The starting design is a 74-residue minibinder against TsaE, a tRNA threonylcarbamoyladenosine biosynthesis protein from Streptomyces coelicolor.

Target sequence: MRELGRRLAKLLRAGDLVMLSGELGAGKTTLTRGLGEGLGVRGAVTSPTFVIARVHPSLGDGPPLVHVDAYRLSGGLDEMEDLDLDVSLSDSVIVVEWGEGKVEELTEDRLRLRIDRAVGDTADEVRHVTVTGLGERWATADVSVLAG

Starting binder sequence: QPIRLVRAERNGNGYNTVILEVPMPEDEEIMDMMAEYLAAARAAAKNPEFREFFEDFLKEQERFLRRKLRKLLR

In silico complex, binder last:
């Protein structure tokens, strides 16, 4: 899971939106930690649960990571732009947890990751991650490079 | 442990939809659950507005976490 986050960082650029979903213990925090490492951001990446947003500045010249809990959002991206953040969302990689049904109407360009438990004999030791590129930003992207 | 490609779909000229099989060892699962739990607890401790949501969060997470701990301990 952490390695998947590191690889994901190589596909992302400033202004990209990642929607992340999965149950408790599915791997959301582990993936986002790997993403933060791949982006070269400062500080421990922890879930922003009940805190609307958390900013992780870059240690270098890369984009910051903005980690958002959409559970508390009602207005989607417009409400996110009204947040008093130290950084611009257009200059950031944005990860939104719990955003399904809330942010989808406001942006066409998004990378969606859904983390599910596998069914069968190995279900406890693996996850199925469905990665979906949506909108023109992702229409010609090759997300199969995340495998291997 | 490698990340396995289970399925890939073309949309336009790219592979913009995949299903990956990703390793998630039980110790990583427990650490992931604990990280989310600690983040929620810290938020509720700092902000009284979140305490009602935290009580409901605890109720759901406690049942799930207890099941995992019993399985781990026998």
């Amino acid at each position: 899971m952490r390695e998947l986050g590191r690889r994901l960082a190589k596909l992302l650029r400033a202004g990209d939106l990642v929607m992340l979903s999965g149950e408790l213990g599915a791997g959301k925090t582990t993936l986002t930690r790997g993403l933060g490492e791949g982006l070269g951001v400062r500080g421990a990446v922890t879930s922003p649960t009940f805190v609307i947003a958390r900013v992780h500045p870059s240690l270098g010249d890369g984009p910051p990571l903005v980690h958002v809990d959409a559970y508390r959002l009602s207005g989607g991206l417009d409400e996110m732009e009204d947040l008093d953040l130290d950084v611009s969302l257009s200059d950031s990689v944005i990860v939104v947890e719990w955003g399904e049904g809330k942010v989808e109407e406001l942006t066409e360009d998004r990378l969606r990751l859904r983390i599910d438990r596998a069914v069968g004999d190995t279900a406890d030791e693996v996850r199925h991650v469905t990665v979906t590129g949506l909108g023109e930003r992702w229409a010609t992207a090759d997300v199969s490079v995340l495998a291997g | 442990q490698p990340i396995r490609l289970v399925r890939a779909e073309r949309n336009g000229n790219g592979y913009n939809t995949v299903i990956l099989e990703v390793p998630m060892p039980e110790d990583e699962e427990i650490m992931d659950m604990m990280a989310e739990y600690l983040a929620a607890a810290r938020a509720a401790a700092k902000n009284p507005e979140f305490r009602e949501f935290f009580e409901d969060f605890l109720k759901e997470q406690e049942r799930f976490l207890r099941r995992k701990l019993r399985k781990l301990l026998r």

All structures and binding effects described here are computed predictions, not experimental findings.

The binder's second strand pairs with a target strand, with backbone hydrogen bonds from binder Val18, Leu20 and Val22 to target Val131, Val129 and Arg127. On the binder's first helix, Glu29 forms salt bridges with target Arg117 and Arg127, Asp32 hydrogen-bonds to target Gly27, Thr29 and Thr30, and Glu36 pairs with target Lys28. Alanines from this helix and phenylalanines from the second gather around target Phe50.

Each variant is built on the baseline, the best design up to that point. All changes are to the binder.

## Variant 1

Following changes of methionine 24 to leucine, methionine 33 to glutamine and glutamate 49 to tyrosine, the target is predicted to be bound about as well as by the baseline. Binder Leu24 keeps the backbone bond to target Glu125 and the contact with Arg127, but misses Gly27. Binder Gln33 hydrogen-bonds to the backbone of target Gly25, while the tyrosine finds no lasting partner. The baseline is unchanged.

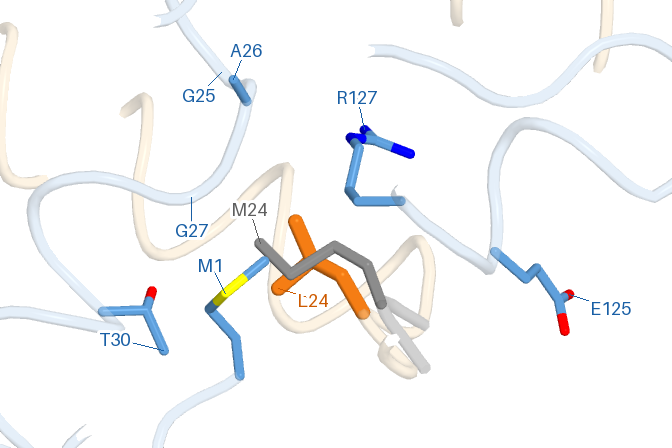
Methionine 24 to leucine near target Gly27, Glu125 and Arg127, with the old side chain gray, the new one orange and target residues blue. Here and below, any dashes link polar atoms that lie close in one sampled model; the text counts only contacts that most of the models share.

## Variant 2

The variant changing glutamate 21 to glutamine and alanine 40 to tryptophan is predicted to perform on par with the baseline. Binder position 21 lies against target Val126 and His128 with or without its charge. The tryptophan reaches target Tyr71 as well as Phe50, but binder Tyr15 loses backbone bonds elsewhere, possibly offsetting the extra aromatic contact. Neither change is kept.

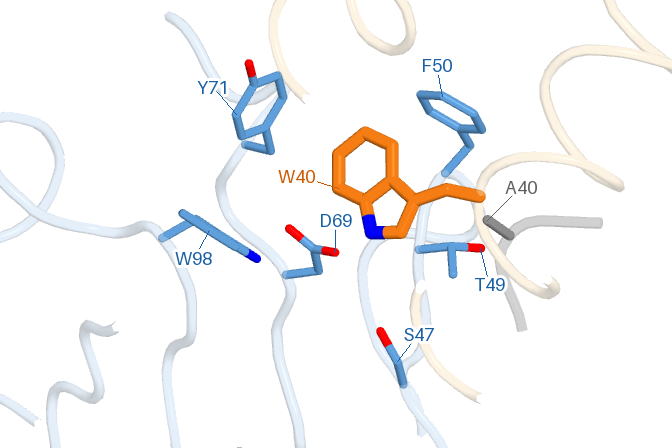
Alanine 40 to tryptophan, with target Phe50 and Tyr71.

## Variant 3

With valine 6 changed to isoleucine and lysine 71 to arginine, the binder is expected to associate about as readily as the baseline. The larger Ile6 of the binder reaches target His128. The arginine preserves the salt bridge to target Asp124 and adds a hydrogen bond to the backbone of target Asp121. These additions bring no clear benefit and are set aside.

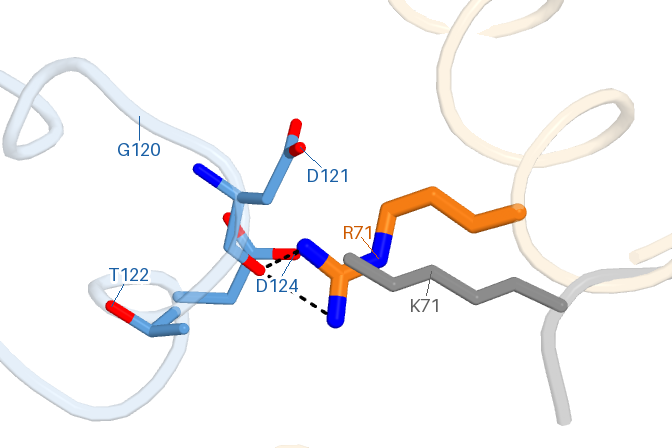
Lysine 71 to arginine, with target Asp121 and Asp124.

## Variant 4

After changes of glutamate 28 to leucine, glutamate 29 to threonine and phenylalanine 50 to leucine, predicted binding stays near the baseline. Binder Thr29 replaces the salt bridges to target Arg117 and Arg127 with a hydrogen bond to the latter, suggesting that the charge is dispensable. Binder Leu28 makes no stable contact, and binder Leu50 still meets target Phe50 and Arg72. The baseline stands.

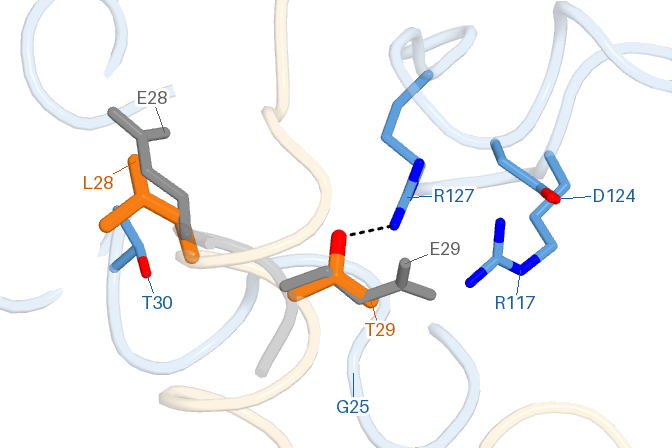
Glutamate 29 to threonine and glutamate 28 to leucine, with target Thr30, Arg117 and Arg127.

## Variant 5

The variant changing asparagine 16 to threonine, alanine 39 to asparagine and glutamine 61 to leucine performs much like the baseline in the predictions. Binder Thr16 keeps the backbone bond to target Gly133 but lacks the amide's hydrogen bonds to target Trp138 and Ala139. Binder Asn39 bonds to the backbone of target Ser47, and the new leucine preserves contact with target Leu24. None is retained.

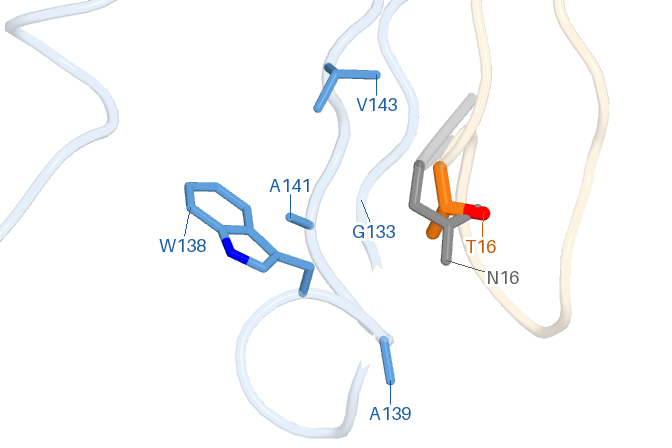
Asparagine 16 to threonine, with target Gly133, Trp138 and Ala139.

## Variant 6

Changing asparagine 11 to tryptophan, leucine 20 to isoleucine and alanine 35 to leucine gives a binder expected to associate about as readily as the baseline. Binder Ile20 maintains the strand pairing while shifting its hydrophobic contact from target Leu146 and Ala147 to Val129. Despite their added bulk, binder Trp11 still only grazes target Ala139 and binder Leu35 still meets just target Thr29. The changes are dropped.

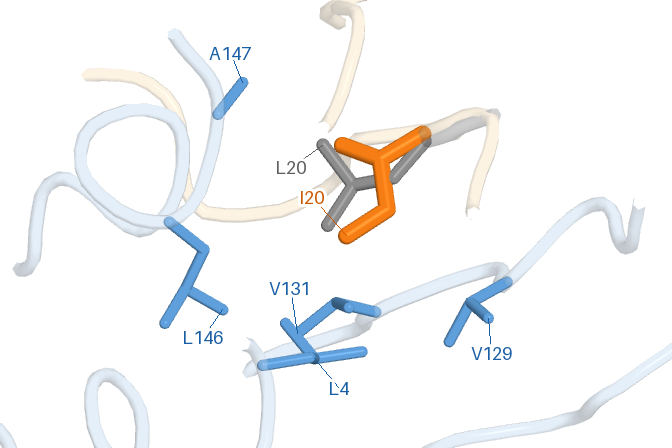
Leucine 20 to isoleucine, with target Leu4, Val129, Leu146 and Ala147.

## Variant 7

Following changes of asparagine 16 to glycine, methionine 33 to alanine and phenylalanine 53 to alanine, the target is predicted to be bound about as well as before. Binder Gly16 keeps the bond to target Gly133, which needs no side chain. Binder Ala33 scarcely reaches target Leu24 and Gly25, and binder Ala53 loses target Tyr71 while still touching Phe50. The removed side chains appear nonessential, but the baseline stays.

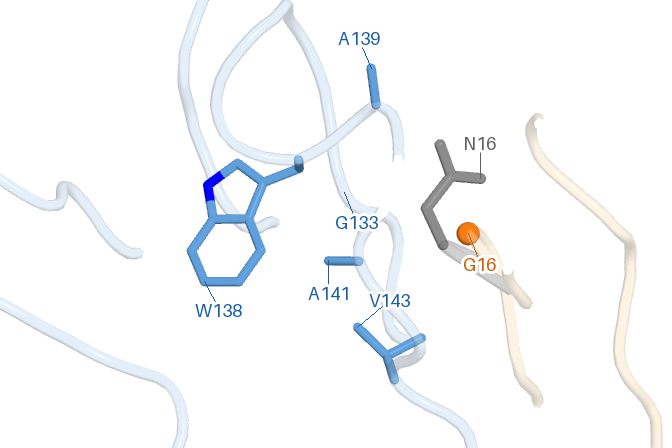
Asparagine 16 to glycine, with target Gly133, Trp138 and Ala139.

## Variant 8

The variant changing methionine 24 to phenylalanine and phenylalanine 50 to tyrosine is computed to perform on par with the baseline. The ring of binder Phe24 adds contacts with target Met1, Ala26 and Thr30, and binder Tyr50 hydrogen-bonds to the backbone of target Phe50. Loss of the salt bridge between binder Glu36 and target Lys28 may counter these gains. The variant is not adopted.

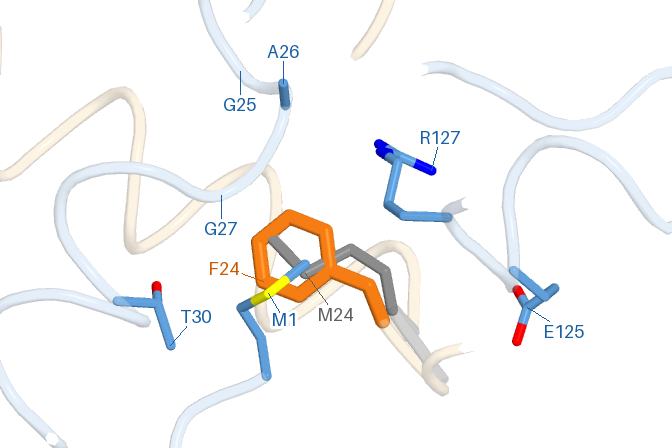
Methionine 24 to phenylalanine, with target Met1, Ala26 and Thr30.

## Variant 9

With glutamine 1 changed to serine, methionine 24 to phenylalanine and methionine 33 to alanine, the binder is predicted to associate slightly more readily than the baseline. Binder Phe24 again spreads onto target Met1, Ala26 and Thr30, this time with the salt bridge to target Lys28 intact. Binder Ala33 gives up most of the methionine's packing, and position 1 remains without a stable partner. The ring may contribute, although no variant isolates it. This becomes the baseline.

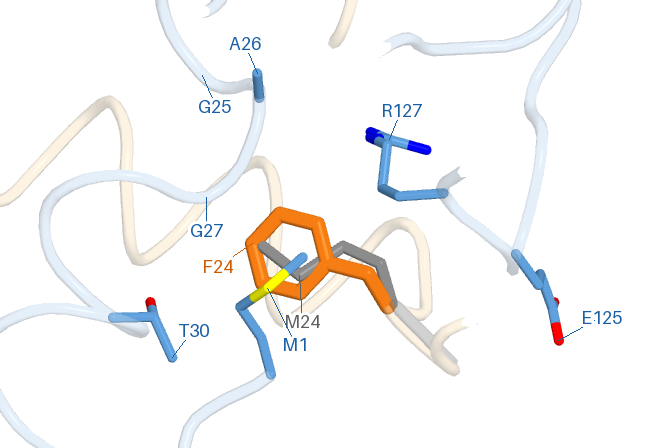
Methionine 24 to phenylalanine, with target Met1, Gly27, Thr30 and Arg127.

## Variant 10

After changes of glutamate 26 to alanine, phenylalanine 53 to alanine and lysine 68 to glutamine, predicted binding roughly matches the baseline. Binder Gln68 removes a positive charge near target Arg117, which might ease repulsion, yet no net gain appears. Binder Ala53 still touches target Phe50, and binder Ala26 loses only a marginal contact with target Glu125. Nothing is carried forward.

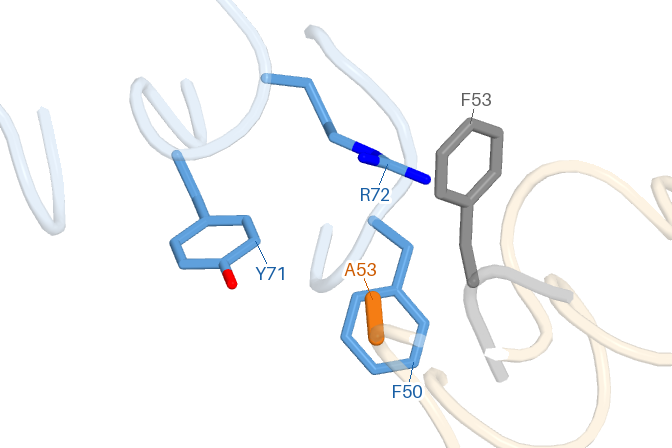
Phenylalanine 53 to alanine, with target Phe50, Tyr71 and Arg72.

## Variant 11

The variant changing valine 6 to isoleucine, alanine 35 to serine and glutamine 61 to methionine is predicted to perform better than the baseline. The hydroxyl of binder Ser35 hydrogen-bonds to target Arg33, which alanine only brushed. Binder Met61 offers target Leu24 a more hydrophobic neighbor, and binder Glu60 gains a bond to that leucine's backbone. Binder Ile6 reaches target His128, as it does without net benefit in variant 3. The credit cannot be divided, and all three changes enter the baseline.

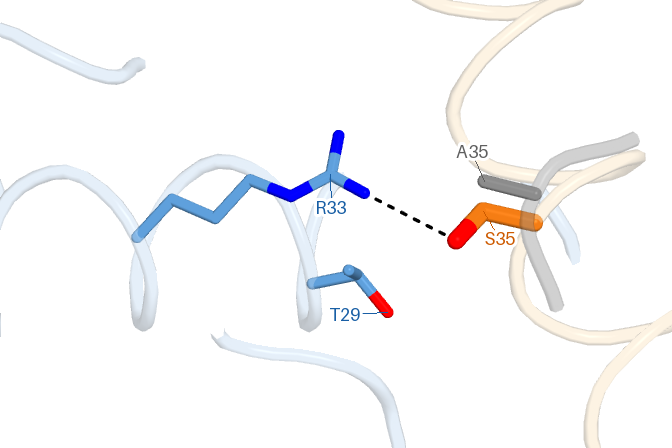
Alanine 35 to serine, with target Thr29 and Arg33.

## Variant 12

Changing aspartate 32 to serine and arginine 67 to tryptophan gives a binder expected to associate less readily than the baseline. Binder Asp32 hydrogen-bonds to the backbone of target Gly27, Thr29 and Thr30, where amide groups probably cradle its carboxylate. The shorter, neutral serine hardly reaches them. Binder Trp67 rests on target Asp124 but forfeits the arginine's salt bridge to target Glu23. Either loss could explain the decline, and both changes are discarded.

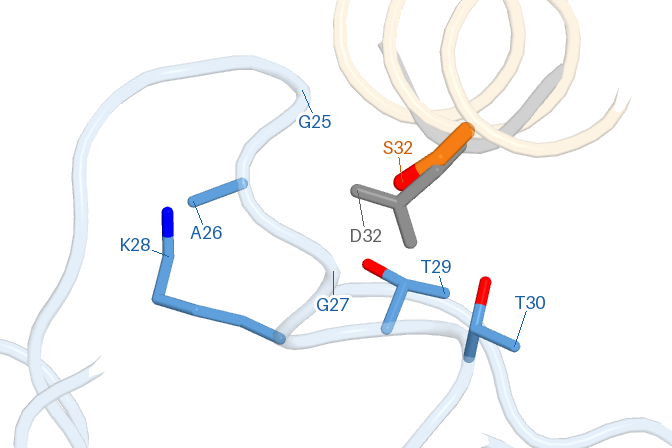
Aspartate 32 to serine, with target Gly27, Thr29 and Thr30.

## Variant 13

Following changes of glutamate 36 to tyrosine, phenylalanine 50 to alanine and phenylalanine 53 to glutamate, the target is predicted to be bound about as well as by the baseline. Binder Tyr36 trades the salt bridge to target Lys28 for hydrogen bonds to target Thr49, Asp69 and Trp98, and removes a negative charge near target Glu97. Binder Ala50 loses target Arg72, with which binder Glu53 now forms a salt bridge. The exchanges may balance, and the baseline stands.

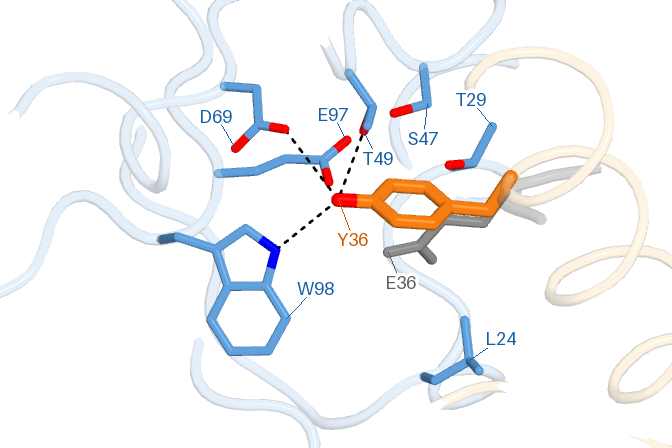
Glutamate 36 to tyrosine, with target Thr49, Asp69 and Trp98.

## Variant 14

The variant changing valine 18 to phenylalanine, valine 22 to glutamine and alanine 39 to histidine is computed to perform level with the baseline. Both strand positions keep their backbone pairing, though binder Phe18 loses packing against target Val131 and Ser144, and binder Gln22 against target Val129. Binder His39 adds hydrogen bonds to target Ser47, Thr49 and Arg54, perhaps compensating. None is kept.

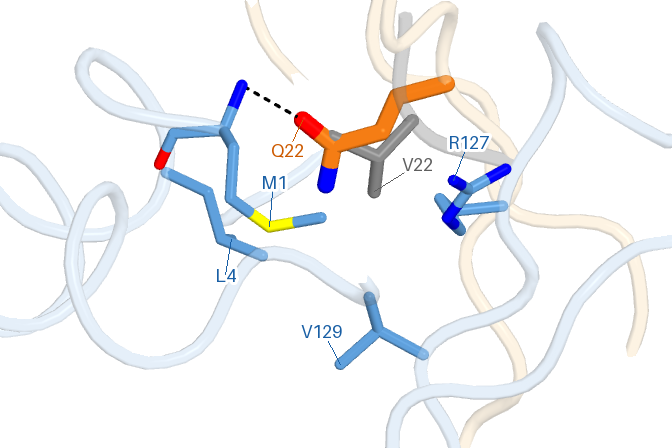
Valine 22 to glutamine, with target Met1, Leu4, Arg127 and Val129.

## Variant 15

With phenylalanine 50 changed to tyrosine and phenylalanine 57 to lysine, the binder is predicted to associate more readily than the baseline. Binder Tyr50 lies against target Phe50 and Arg72, just as the phenylalanine did. Binder Lys57 gives up contact with target Leu24 and only skims target Thr49 and Phe50. The contacts do not explain the gain, and the same tyrosine brings no net benefit in variant 8. Both changes join the baseline.

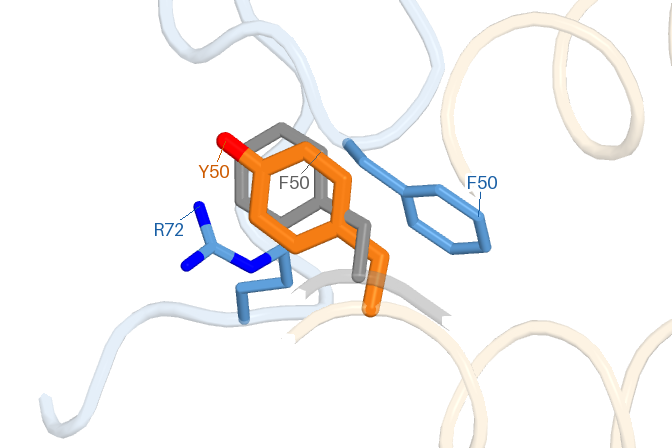
Binder phenylalanine 50 to tyrosine, with target Phe50 and Arg72.

## Variant 16

After changes of tyrosine 15 to proline, serine 35 to aspartate and aspartate 56 to glutamate, predicted binding remains close to the baseline. Binder Pro15, which has no amide hydrogen, keeps the backbone bond to target Val143 but loses that to Ala141. Binder Asp35 forms a salt bridge with target Arg33, which the serine no longer engages in this baseline. Binder Glu56 loses the aspartate's hydrogen bond to target Tyr71. The changes are set aside.

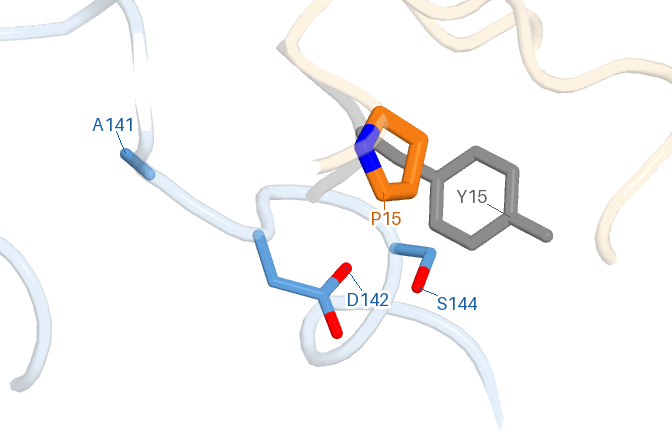
Tyrosine 15 to proline, with target Ala141, Asp142 and Ser144.

## Variant 17

The variant changing asparagine 16 to glycine, isoleucine 19 to threonine and glutamate 60 to glutamine is predicted to perform on par with the baseline. Binder Gly16 retains the backbone bond to target Gly133, and binder position 19 stays at the fringe of the interface. Binder Gln60 bonds to the backbone of target Leu24 as the glutamate did, suggesting that this contact needs no charge. The baseline is retained.

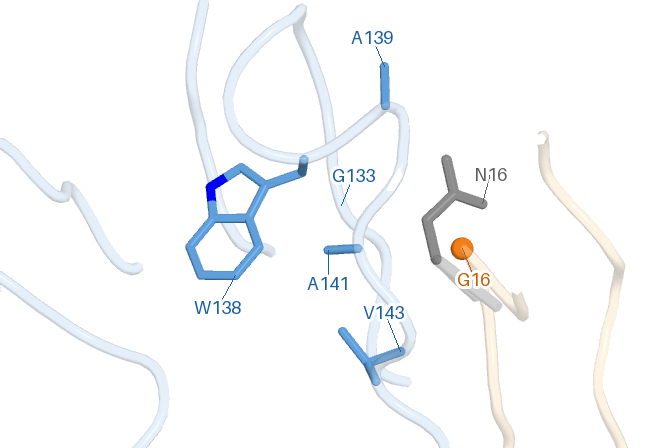
Asparagine 16 to glycine, with target Gly133, Ala141 and Val143.

## The final design and what the predictions favor

The best design overall is variant 15: SPIRLIRAERNGNGYNTVILEVPFPEDEEIMDAMSEYLAAARAAAKNPEYREFFEDKLKEMERFLRRKLRKLLR

It carries glutamine 1 to serine, valine 6 to isoleucine, methionine 24 to phenylalanine, methionine 33 to alanine, alanine 35 to serine, phenylalanine 50 to tyrosine, phenylalanine 57 to lysine and glutamine 61 to methionine. It is predicted to bind far better than the starting design, with moderate confidence in the modelled interface.

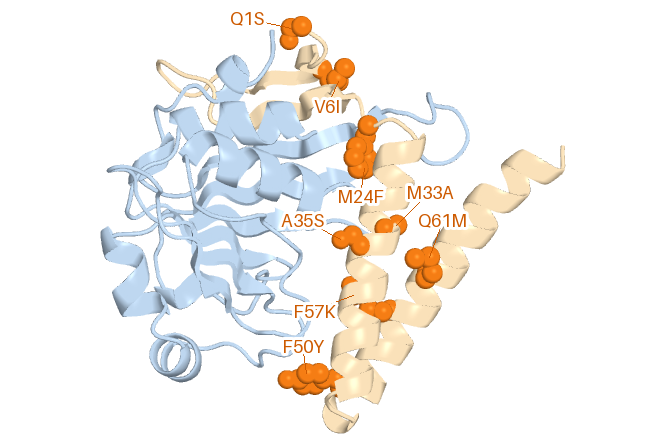
The final complex, with the target pale blue, the binder pale orange and side chains that differ from the start as orange spheres.

The predictions favor a binder that pairs a strand with target Arg127 to Val131. Binder positions 18, 20 and 22 carry this pairing with aliphatic side chains, although the backbone bonds survive other choices. Next to the strand, the favored design places an aromatic ring at binder position 24 against target Met1, Ala26 and Thr30.

On the binder's helices, it combines an aspartate at 32 for the target backbone around Gly27, small residues at 33 and 35, and a methionine at 61 against target Leu24. Acidic residues at binder 29 and 36 meet target Arg117, Arg127 and Lys28, and aromatics at binder 50 and 53 cover target Phe50 and Arg72, though all four tolerate substitution. Tyrosine at binder 50 is favored together with lysine at 57.

The combination to avoid is shortening binder Asp32 to serine while replacing binder Arg67 with tryptophan. Extra bulk or extra hydrogen bonds often leave predicted binding unchanged, and because every gain comes from grouped changes, the predictions support those groups more firmly than any single residue.